The target is a DivIVA domain-containing protein from Canibacter zhuwentaonis, or possibly one domain of it. Its site is a largely helical surface that mixes hydrophobic and charged side chains, bordered by an arginine-rich loop.

Target sequence: MTSSETDNRLPLVTGRELGYDVQQVNEFLARARETYEGADRSANRLTSQDLRKTSFDLVKRGYATRFVDAALDRIEDVLYERERAELLSDVDARRMSNAAIAHLVQDVKFRAGLRKRRKFRRRGIFASGYNCVEVDSLVEQAVQALGQRVTVAQLRESVFHRQWRGYDEAQVDAFIDALVELYLYQR

Starting minibinder, 90 residues: DDDDDDDYGKRDRNERLKNRLEDAFTELLDYARRVFRLFAHIAFRILRLAKALGASPDARSEIVDLLLKAFARFQKLFDDLLDRFRRRLR

Modelled complex:
Amino acid sequence: MTSSETDNRLPLVTGRELGYDVQQVNEFLARARETYEGADRSANRLTSQDLRKTSFDLVKRGYATRFVDAALDRIEDVLYERERAELLSDVDARRMSNAAIAHLVQDVKFRAGLRKRRKFRRRGIFASGYNCVEVDSLVEQAVQALGQRVTVAQLRESVFHRQWRGYDEAQVDAFIDALVELYLYQR
Amino acid sequence: DDDDDDDYGKRDRNERLKNRLEDAFTELLDYARRVFRLFAHIAFRILRLAKALGASPDARSEIVDLLLKAFARFQKLFDDLLDRFRRRLR
Repeated sequence: MTSSETDNRLPLVTGRELGYDVQQVNEFLARARETYEGADRSANRLTSQDLRKTSFDLVKRGYATRFVDAALDRIEDVLYERERAELLSDVDARRMSNAAIAHLVQDVKFRAGLRKRRKFRRRGIFASGYNCVEVDSLVEQAVQALGQRVTVAQLRESVFHRQWRGYDEAQVDAFIDALVELYLYQR
Repeated sequence: DDDDDDDYGKRDRNERLKNRLEDAFTELLDYARRVFRLFAHIAFRILRLAKALGASPDARSEIVDLLLKAFARFQKLFDDLLDRFRRRLR
């Protein structure tokens, strides 16, 4: 019993820390590796969305979450690029993707045409939300950028000042996520 | 900053109602987006299954045509609904 230091596997948490359930992670990573290597059956096949949505129980003596999360992020990126490449090379799939993206474009244009400070739901009188002027400016810039190559980093890094009765954050955040998807598709 | 239920004076009841209808309208836009994303997801699964089952290129193209027709009909329904709501806000 001399080989414990030779493993470069996922580290376990120590002491009172909680980590991801080892068996859940191992089973999921095995499925991910089968998908990555192309030796998959339909029952075991994973998508990049499956990796993004997965969660594990937190337990004593589990895997340190930061290392599991990093590994999952890498696998997700690889699967996403494979899915994107397959999608773009298939004429039928491109036709369907273009139709779905056209709706996102219409959503952006329709929302931009709404009245200032009423493009998203406003918070109630006891709450704050995102600054309406700043969010309205983002929406208008997004319309102007349609069909152009734009960096998504600025969208992901969007920070808005707080405002009494400002825009509902969840609604604005969902819209920004849709914009990121739209611009990534159009690259 | 001054267009709805602010407390410094009485607001027109019609203006407050218009604001609430506009809020509901923004939620309808979010719902429509989610429904169209679901349609796209299902459509891609159908195409993947057809390919796995050995459907010919002509058969797959026909499936795409039907799915695009369904997209167009659903889009028209939502556009008509949105237009009717917008006109009633006036």

Binder helix 2 runs along the site, from target Arg115, Arg118 and Arg121, past Phe110 and His103, to Met96. Binder helix 3 lies alongside it. All structures and binding effects here are computed estimates that await experimental testing. Each variant mutates the template, meaning the best binder so far, and is compared with it.

## Variant 1: Thr26→Ala + Ser61→Lys

Binder Thr26 rests against target Phe120 and hydrogen-bonds to Gln171, while binder Ser61 only grazes target Asp92 and Arg95. For this variant, the predicted strength of binding shrinks sharply. No reliable bound arrangement emerges. Losing the threonine hydroxyl is a plausible cause, but the pair cannot separate the two mutations.

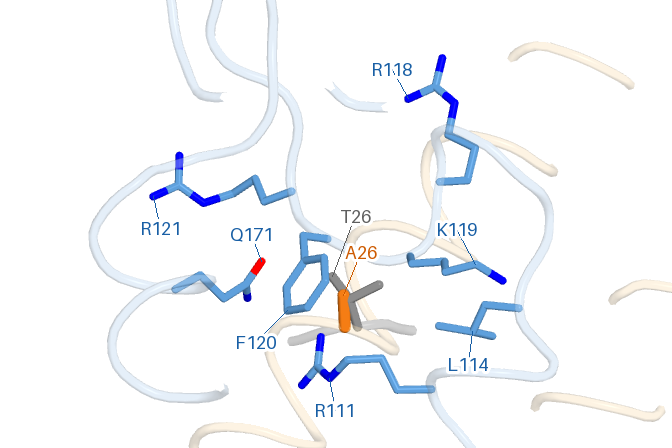
Thr26→Ala, with the old side chain gray, the new one orange and target residues, including Phe120 and Gln171, blue. Only one of the repeated predictions is pictured each time, with dashes for its possible hydrogen bonds; some don't hold up in repeat predictions, and the text doesn't count them.

## Variant 2: Leu29→Glu

Binder Leu29, in helix 2, lies against target Phe110 and Arg111. Given Leu29→Glu, predicted binding drops steeply. The binder cannot be placed with confidence. Burying a carboxylate beside an aromatic ring probably costs more than the nearby arginine can repay.

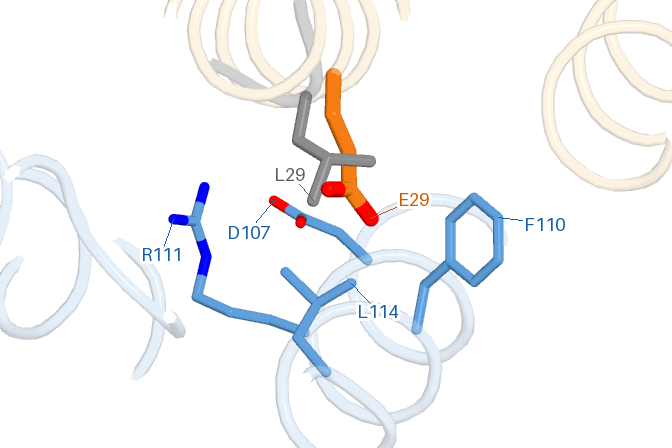
Leu29→Glu laid onto the template's pose, near target Phe110 and Arg111.

## Variant 3: Tyr8→Pro + Glu27→Asp

Binder Tyr8 sits in a loop without lasting target contact, and Glu27 forms a salt bridge with target Arg121. I'd call this pair neutral for predicted binding. Asp27 keeps the bridge and hydrogen-bonds to target Gln171, but binder Thr26 and Asp30 each lose a bond to that glutamine, so the changes may cancel.

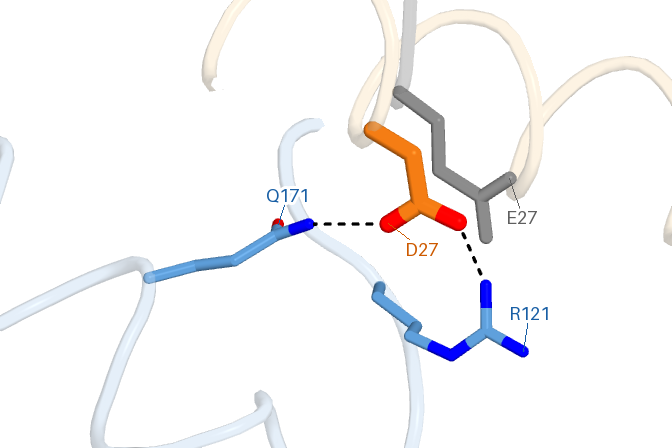
Glu27→Asp beside target Arg121 and Gln171.

## Variant 4: Ala32→Arg + Val64→Ala

Binder Ala32, in helix 2, scarcely reaches target His103, while Val64, in helix 3, contacts target Asp92, Arg95 and Met96. Following these mutations, the target is predicted to be bound better than by the template, and both are carried forward.

Arg32 hydrogen-bonds to target His103 and lies against both it and Phe110, whereas Ala64 retains only target Asp92. Binder Phe71 and Asp79 gain contacts with target His103 and Phe110 respectively, and binder Phe25 loses Phe110. Arginine's reach may explain the gain, although the smaller alanine could also let helix 3 settle differently.

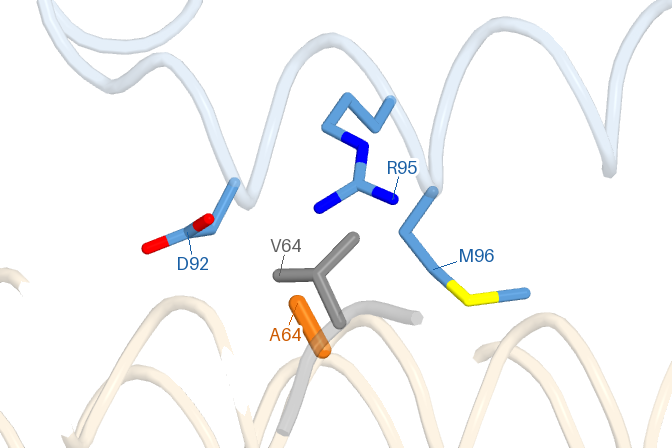
Val64→Ala beside target Asp92, Arg95 and Met96.

## Variant 5: Arg86→Val

Binder Arg86, late in helix 3, leans on target Phe110. With Arg86→Val in place, the modelled binder appears to match the template. Val86 makes no lasting target contact, suggesting that this arginine's packing is dispensable. As with every tie, the template stays unchanged.

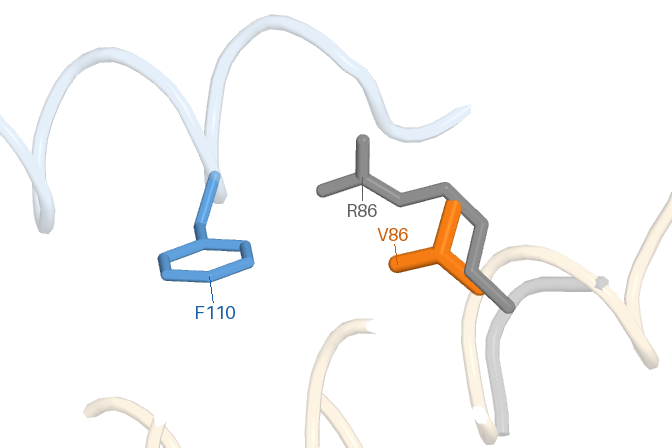
Arg86→Val with target Phe110.

## Variant 6: Arg32→Asp

Binder Arg32 contacts target His103 and Phe110. In the computed evaluation, Arg32→Asp hurts binding. Aspartate still hydrogen-bonds to His103, but it leaves Phe110 and puts negative charge near target Asp107, which loses its salt bridge with binder Arg33. Repulsion is the likely cause, and a preserved hydrogen bond seems unable to offset it.

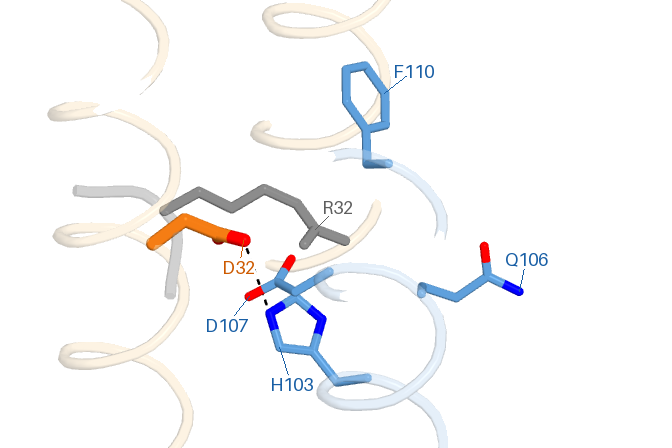
Arg32→Asp among target His103, Gln106, Asp107 and Phe110.

## Variant 7: Asp83→Glu

Binder Asp83, in helix 3, only brushes target Phe110. For the Asp83→Glu variant, the predicted strength of binding persists. Glutamate remains just as peripheral and carries the same charge, which may explain the tie, although some packing elsewhere is lost.

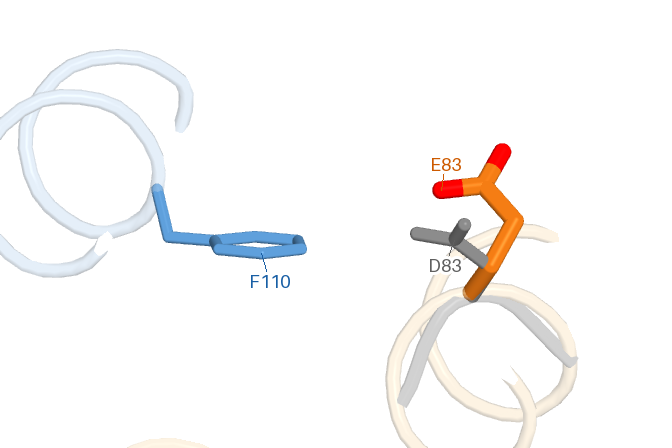
Asp83→Glu near target Phe110, with the old binder laid onto the new pose.

## Variant 8: Glu27→Arg

This mutation reverses the charge of binder Glu27, the partner of target Arg121. Given Glu27→Arg, computed binding stays level. The salt bridge disappears, as does that between binder Arg33 and target Asp107, and Arg27 merely skims target Gln171. Salt bridges open to water often contribute little, which may apply here.

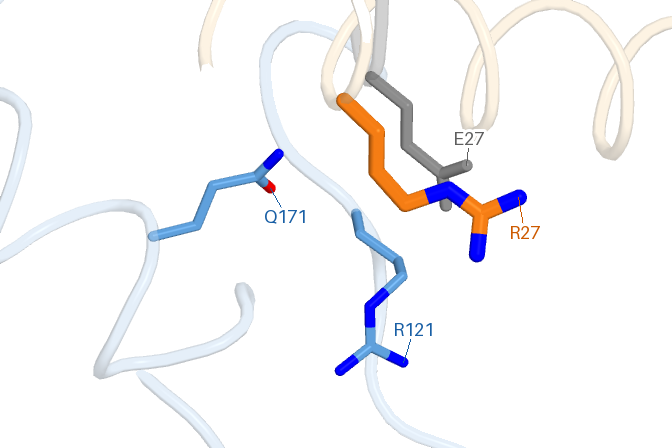
Glu27→Arg with target Arg121 and Gln171.

## Variant 9: Phe44→Leu

Binder Phe44, in helix 2, sits against target Ala93, Met96 and Ser97. I'd call Phe44→Leu a winner for predicted binding by a wide margin, and it joins the template.

Leucine keeps Ala93 and Met96 but gives up Ser97. Binder Lys51 gains a salt bridge to target Asp90, and binder Thr26 bonds to the backbone of target Arg121. Target Phe110 regains binder Phe25 while losing Arg32 and Asp79. Such widespread changes suggest that a smaller hydrophobic side chain lets the whole helix seat better.

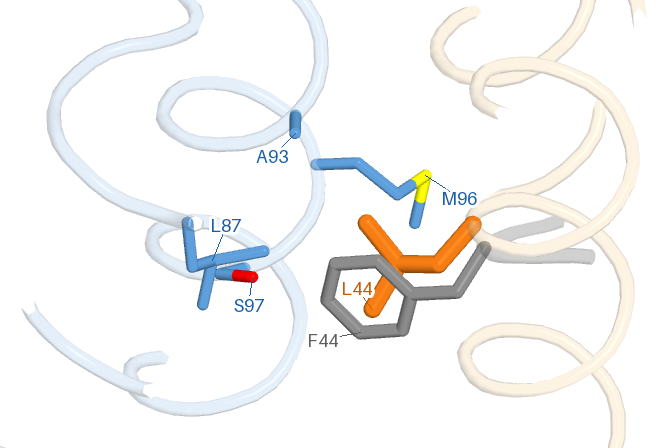
Phe44→Leu among target Leu87, Ala93, Met96 and Ser97.

## Variant 10: Ser61→Lys

Binder Ser61, in helix 3, lies at the fringe of target Asp92 and Arg95. Following Ser61→Lys, the target is expected to be bound about as well as by the template. Lysine hardly engages either residue, and binder Lys51 loses its bridge. This points to Thr26→Ala as the damaging mutation in variant 1, though the template has since changed.

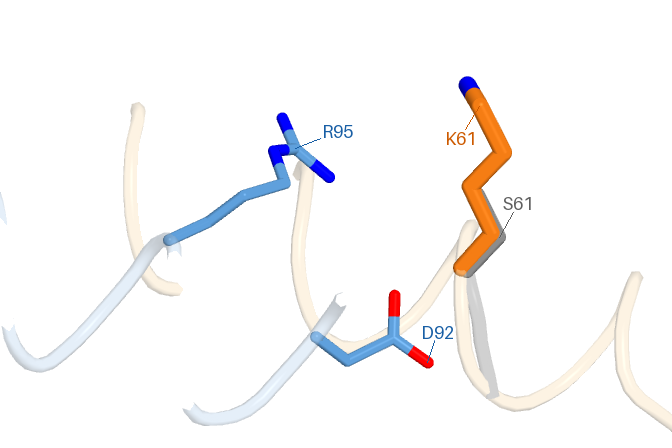
Ser61→Lys near target Asp92 and Arg95.

## Variant 11: Tyr8→Pro

Binder Tyr8 still has no stable partner on the target. With Tyr8→Pro alone, the binder appears to equal the template in predicted binding. Proline makes no stable contact either, so this loop position probably matters little to the interface.

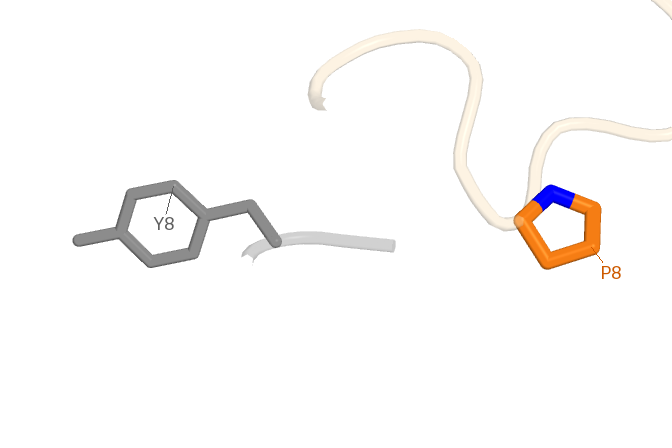
Tyr8→Pro, with the old binder laid onto the new pose and no target residue close enough to draw.

## Variant 12: Asn19→Val + Leu47→Ile

Toward opposite ends of helix 2, binder Asn19 touches target Arg118 and binder Leu47 touches target Asp92. As modelled, the pair neither helps nor hurts binding. Val19 keeps its partner, and Ile47 adds target Ala93 and Met96. Losses elsewhere, including binder Phe39 against Met96, may offset the extra packing.

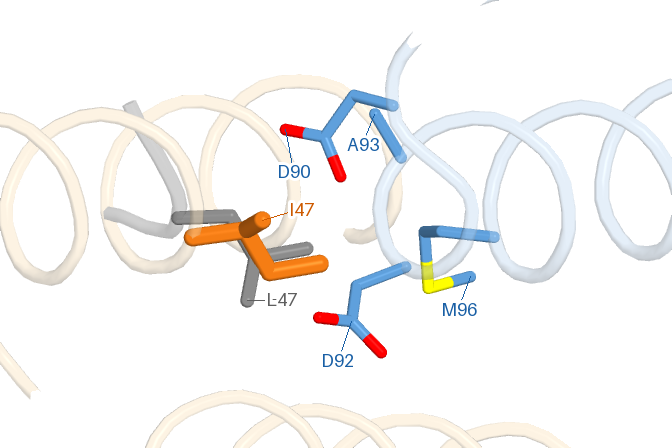
Leu47→Ile among target Asp90, Asp92, Ala93 and Met96.

## Variant 13: Leu29→Asn + Leu68→Gly

Binder Leu29 meets target Phe110 and Arg111, while Leu68, in helix 3, meets target Arg95 and Met96. For this variant, the computed strength of binding shrinks greatly. There is no dependable complex to inspect. A polar residue at position 29 again accompanies a large loss, but glycine removes packing and tends to destabilize helices, so either mutation could be responsible.

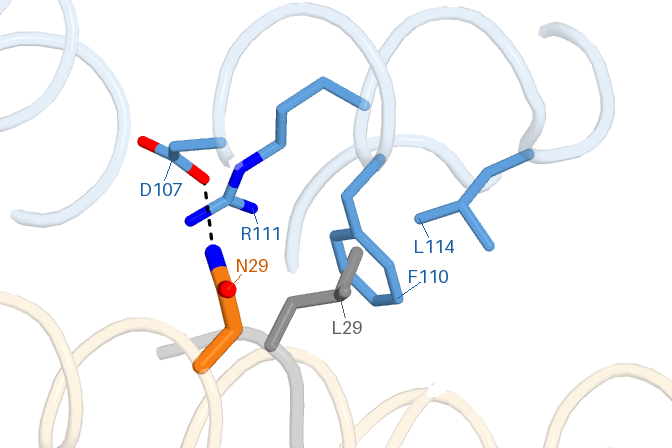
Leu29→Asn near target Asp107, Phe110, Arg111 and Leu114.

## Variant 14: Leu47→Ile

Binder Leu47, which touches target Asp92, now changes alone. Given Leu47→Ile, predicted binding holds level. Isoleucine again adds target Ala93 and Met96, and the bridge from binder Lys51 to target Asp90 again disappears. This looks like an even trade.

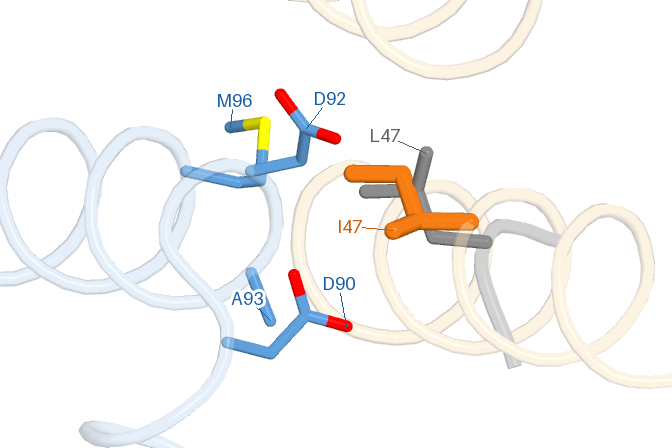
Leu47→Ile beside target Asp90, Asp92, Ala93 and Met96.

## Variant 15: Glu22→Trp + Ala40→Ile

Binder Glu22 forms salt bridges with target Arg115 and Arg118, and binder Ala40 just reaches target Met96 and Ala100. I'd call the pair neutral for modelled binding. Trp22 lies against target Leu114 and Arg118 and hydrogen-bonds to the latter's backbone, while Ile40 presses on target Ala100. New packing may compensate for the lost charge pairs.

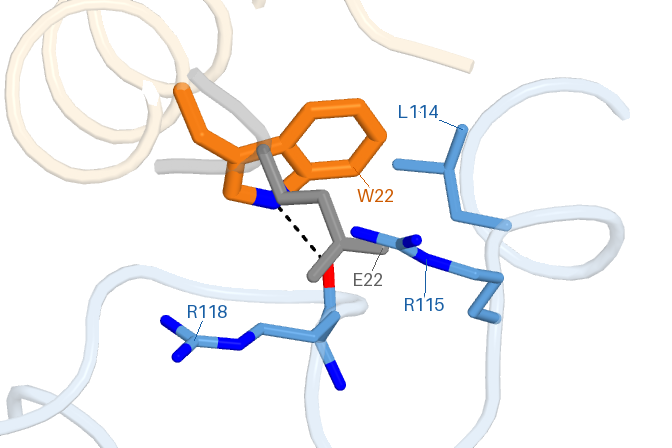
Glu22→Trp with target Leu114, Arg115 and Arg118.

## Variant 16: Glu27→Asp + Tyr31→Glu

Binder Glu27 pairs with target Arg121, whereas binder Tyr31 has no persistent target contact. Following these mutations, the target is predicted to be bound about as well as before. Asp27 keeps the bridge and gains a hydrogen bond to target Gln171 as binder Asp30 loses one, apparently a simple exchange. Glu31 stays unengaged.

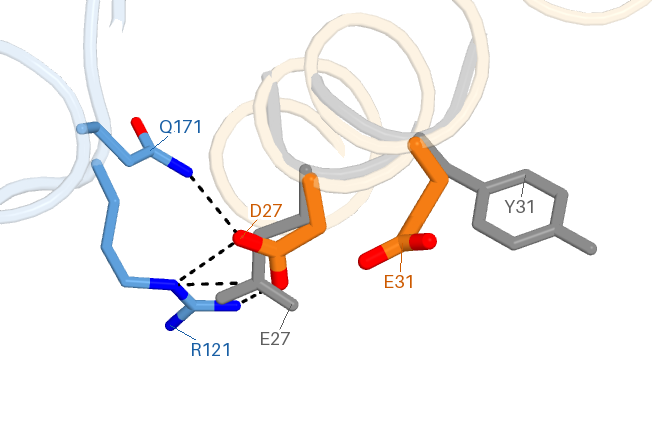
Glu27→Asp + Tyr31→Glu with target Arg121 and Gln171.

## Variant 17: Phe25→Leu + Ser61→Ala

Binder Phe25 rests on target Phe110 and Leu114, and binder Ser61 grazes target Asp92 and Arg95. With both mutations in place, the modelled binder appears to match the template. Leu25 only brushes Leu114, and Ala61 remains marginal. A new salt bridge from binder Arg32 to target Asp107 may make up for the lost ring.

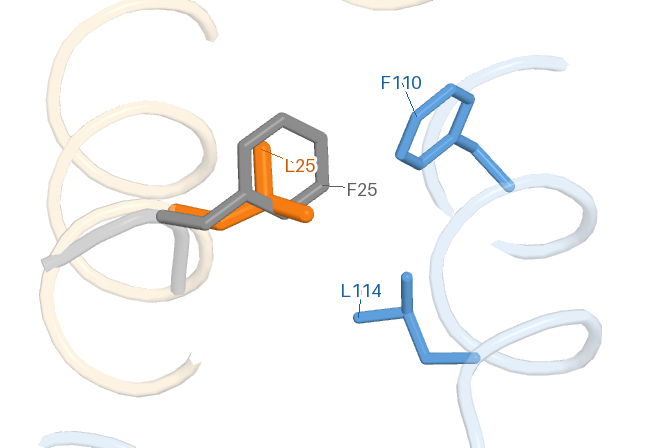
Phe25→Leu beside target Phe110 and Leu114.

## Variant 18: Phe25→Glu

Here an acid replaces binder Phe25 next to target Phe110 and Leu114. By the computed estimate, Phe25→Glu neither helps nor hurts binding. Glutamate scarcely meets either residue, and binder Arg32 again bridges to target Asp107. Unlike position 29, position 25 may be peripheral enough to leave a charge in water.

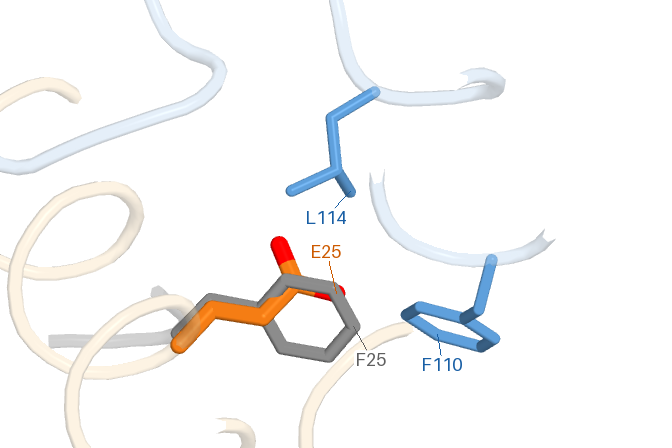
Phe25→Glu beside target Phe110 and Leu114.

## What the target favors

The best design overall is variant 9, which carries Ala32→Arg + Phe44→Leu + Val64→Ala and is predicted to bind far better than the start.

Final sequence: DDDDDDDYGKRDRNERLKNRLEDAFTELLDYRRRVFRLFAHIALRILRLAKALGASPDARSEIADLLLKAFARFQKLFDDLLDRFRRRLR

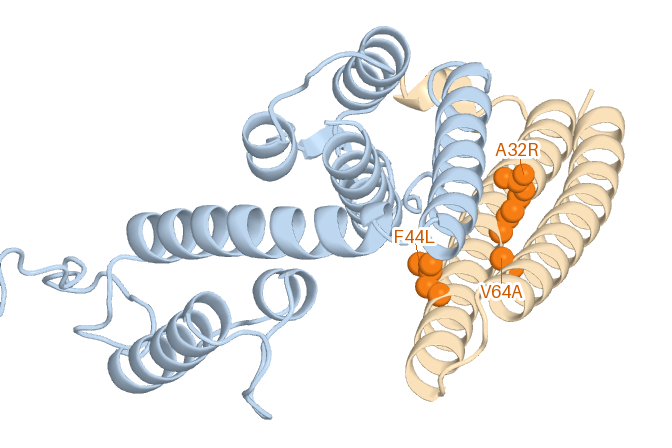
The final complex, with the target pale blue, the binder pale orange and side chains that differ from the start as orange spheres.

The predictions favor an interface carried by binder helix 2. They support leucine at 29 against target Phe110 and Arg111, and leucine over phenylalanine at 44 against target Ala93 and Met96. They also favor arginine at 32, near target His103 and Asp107, although its gain comes together with alanine at 64. Less directly, they support keeping binder Thr26 for hydrogen bonding to target Gln171. Binder Leu68, against target Met96, is prudent to retain but is never tested alone.

The changes to avoid are an acid at 29 or 32, and probably other polar residues at 29 or alanine at 26. Binder positions 8, 19, 22, 25, 27, 31, 40, 47, 61, 83 and 86 tolerate the substitutions tried, some only in pairs, without predicted gain. Overall, the predictions favor well-fitting hydrophobic side chains and compatible charge near target Asp107 over any single peripheral salt bridge.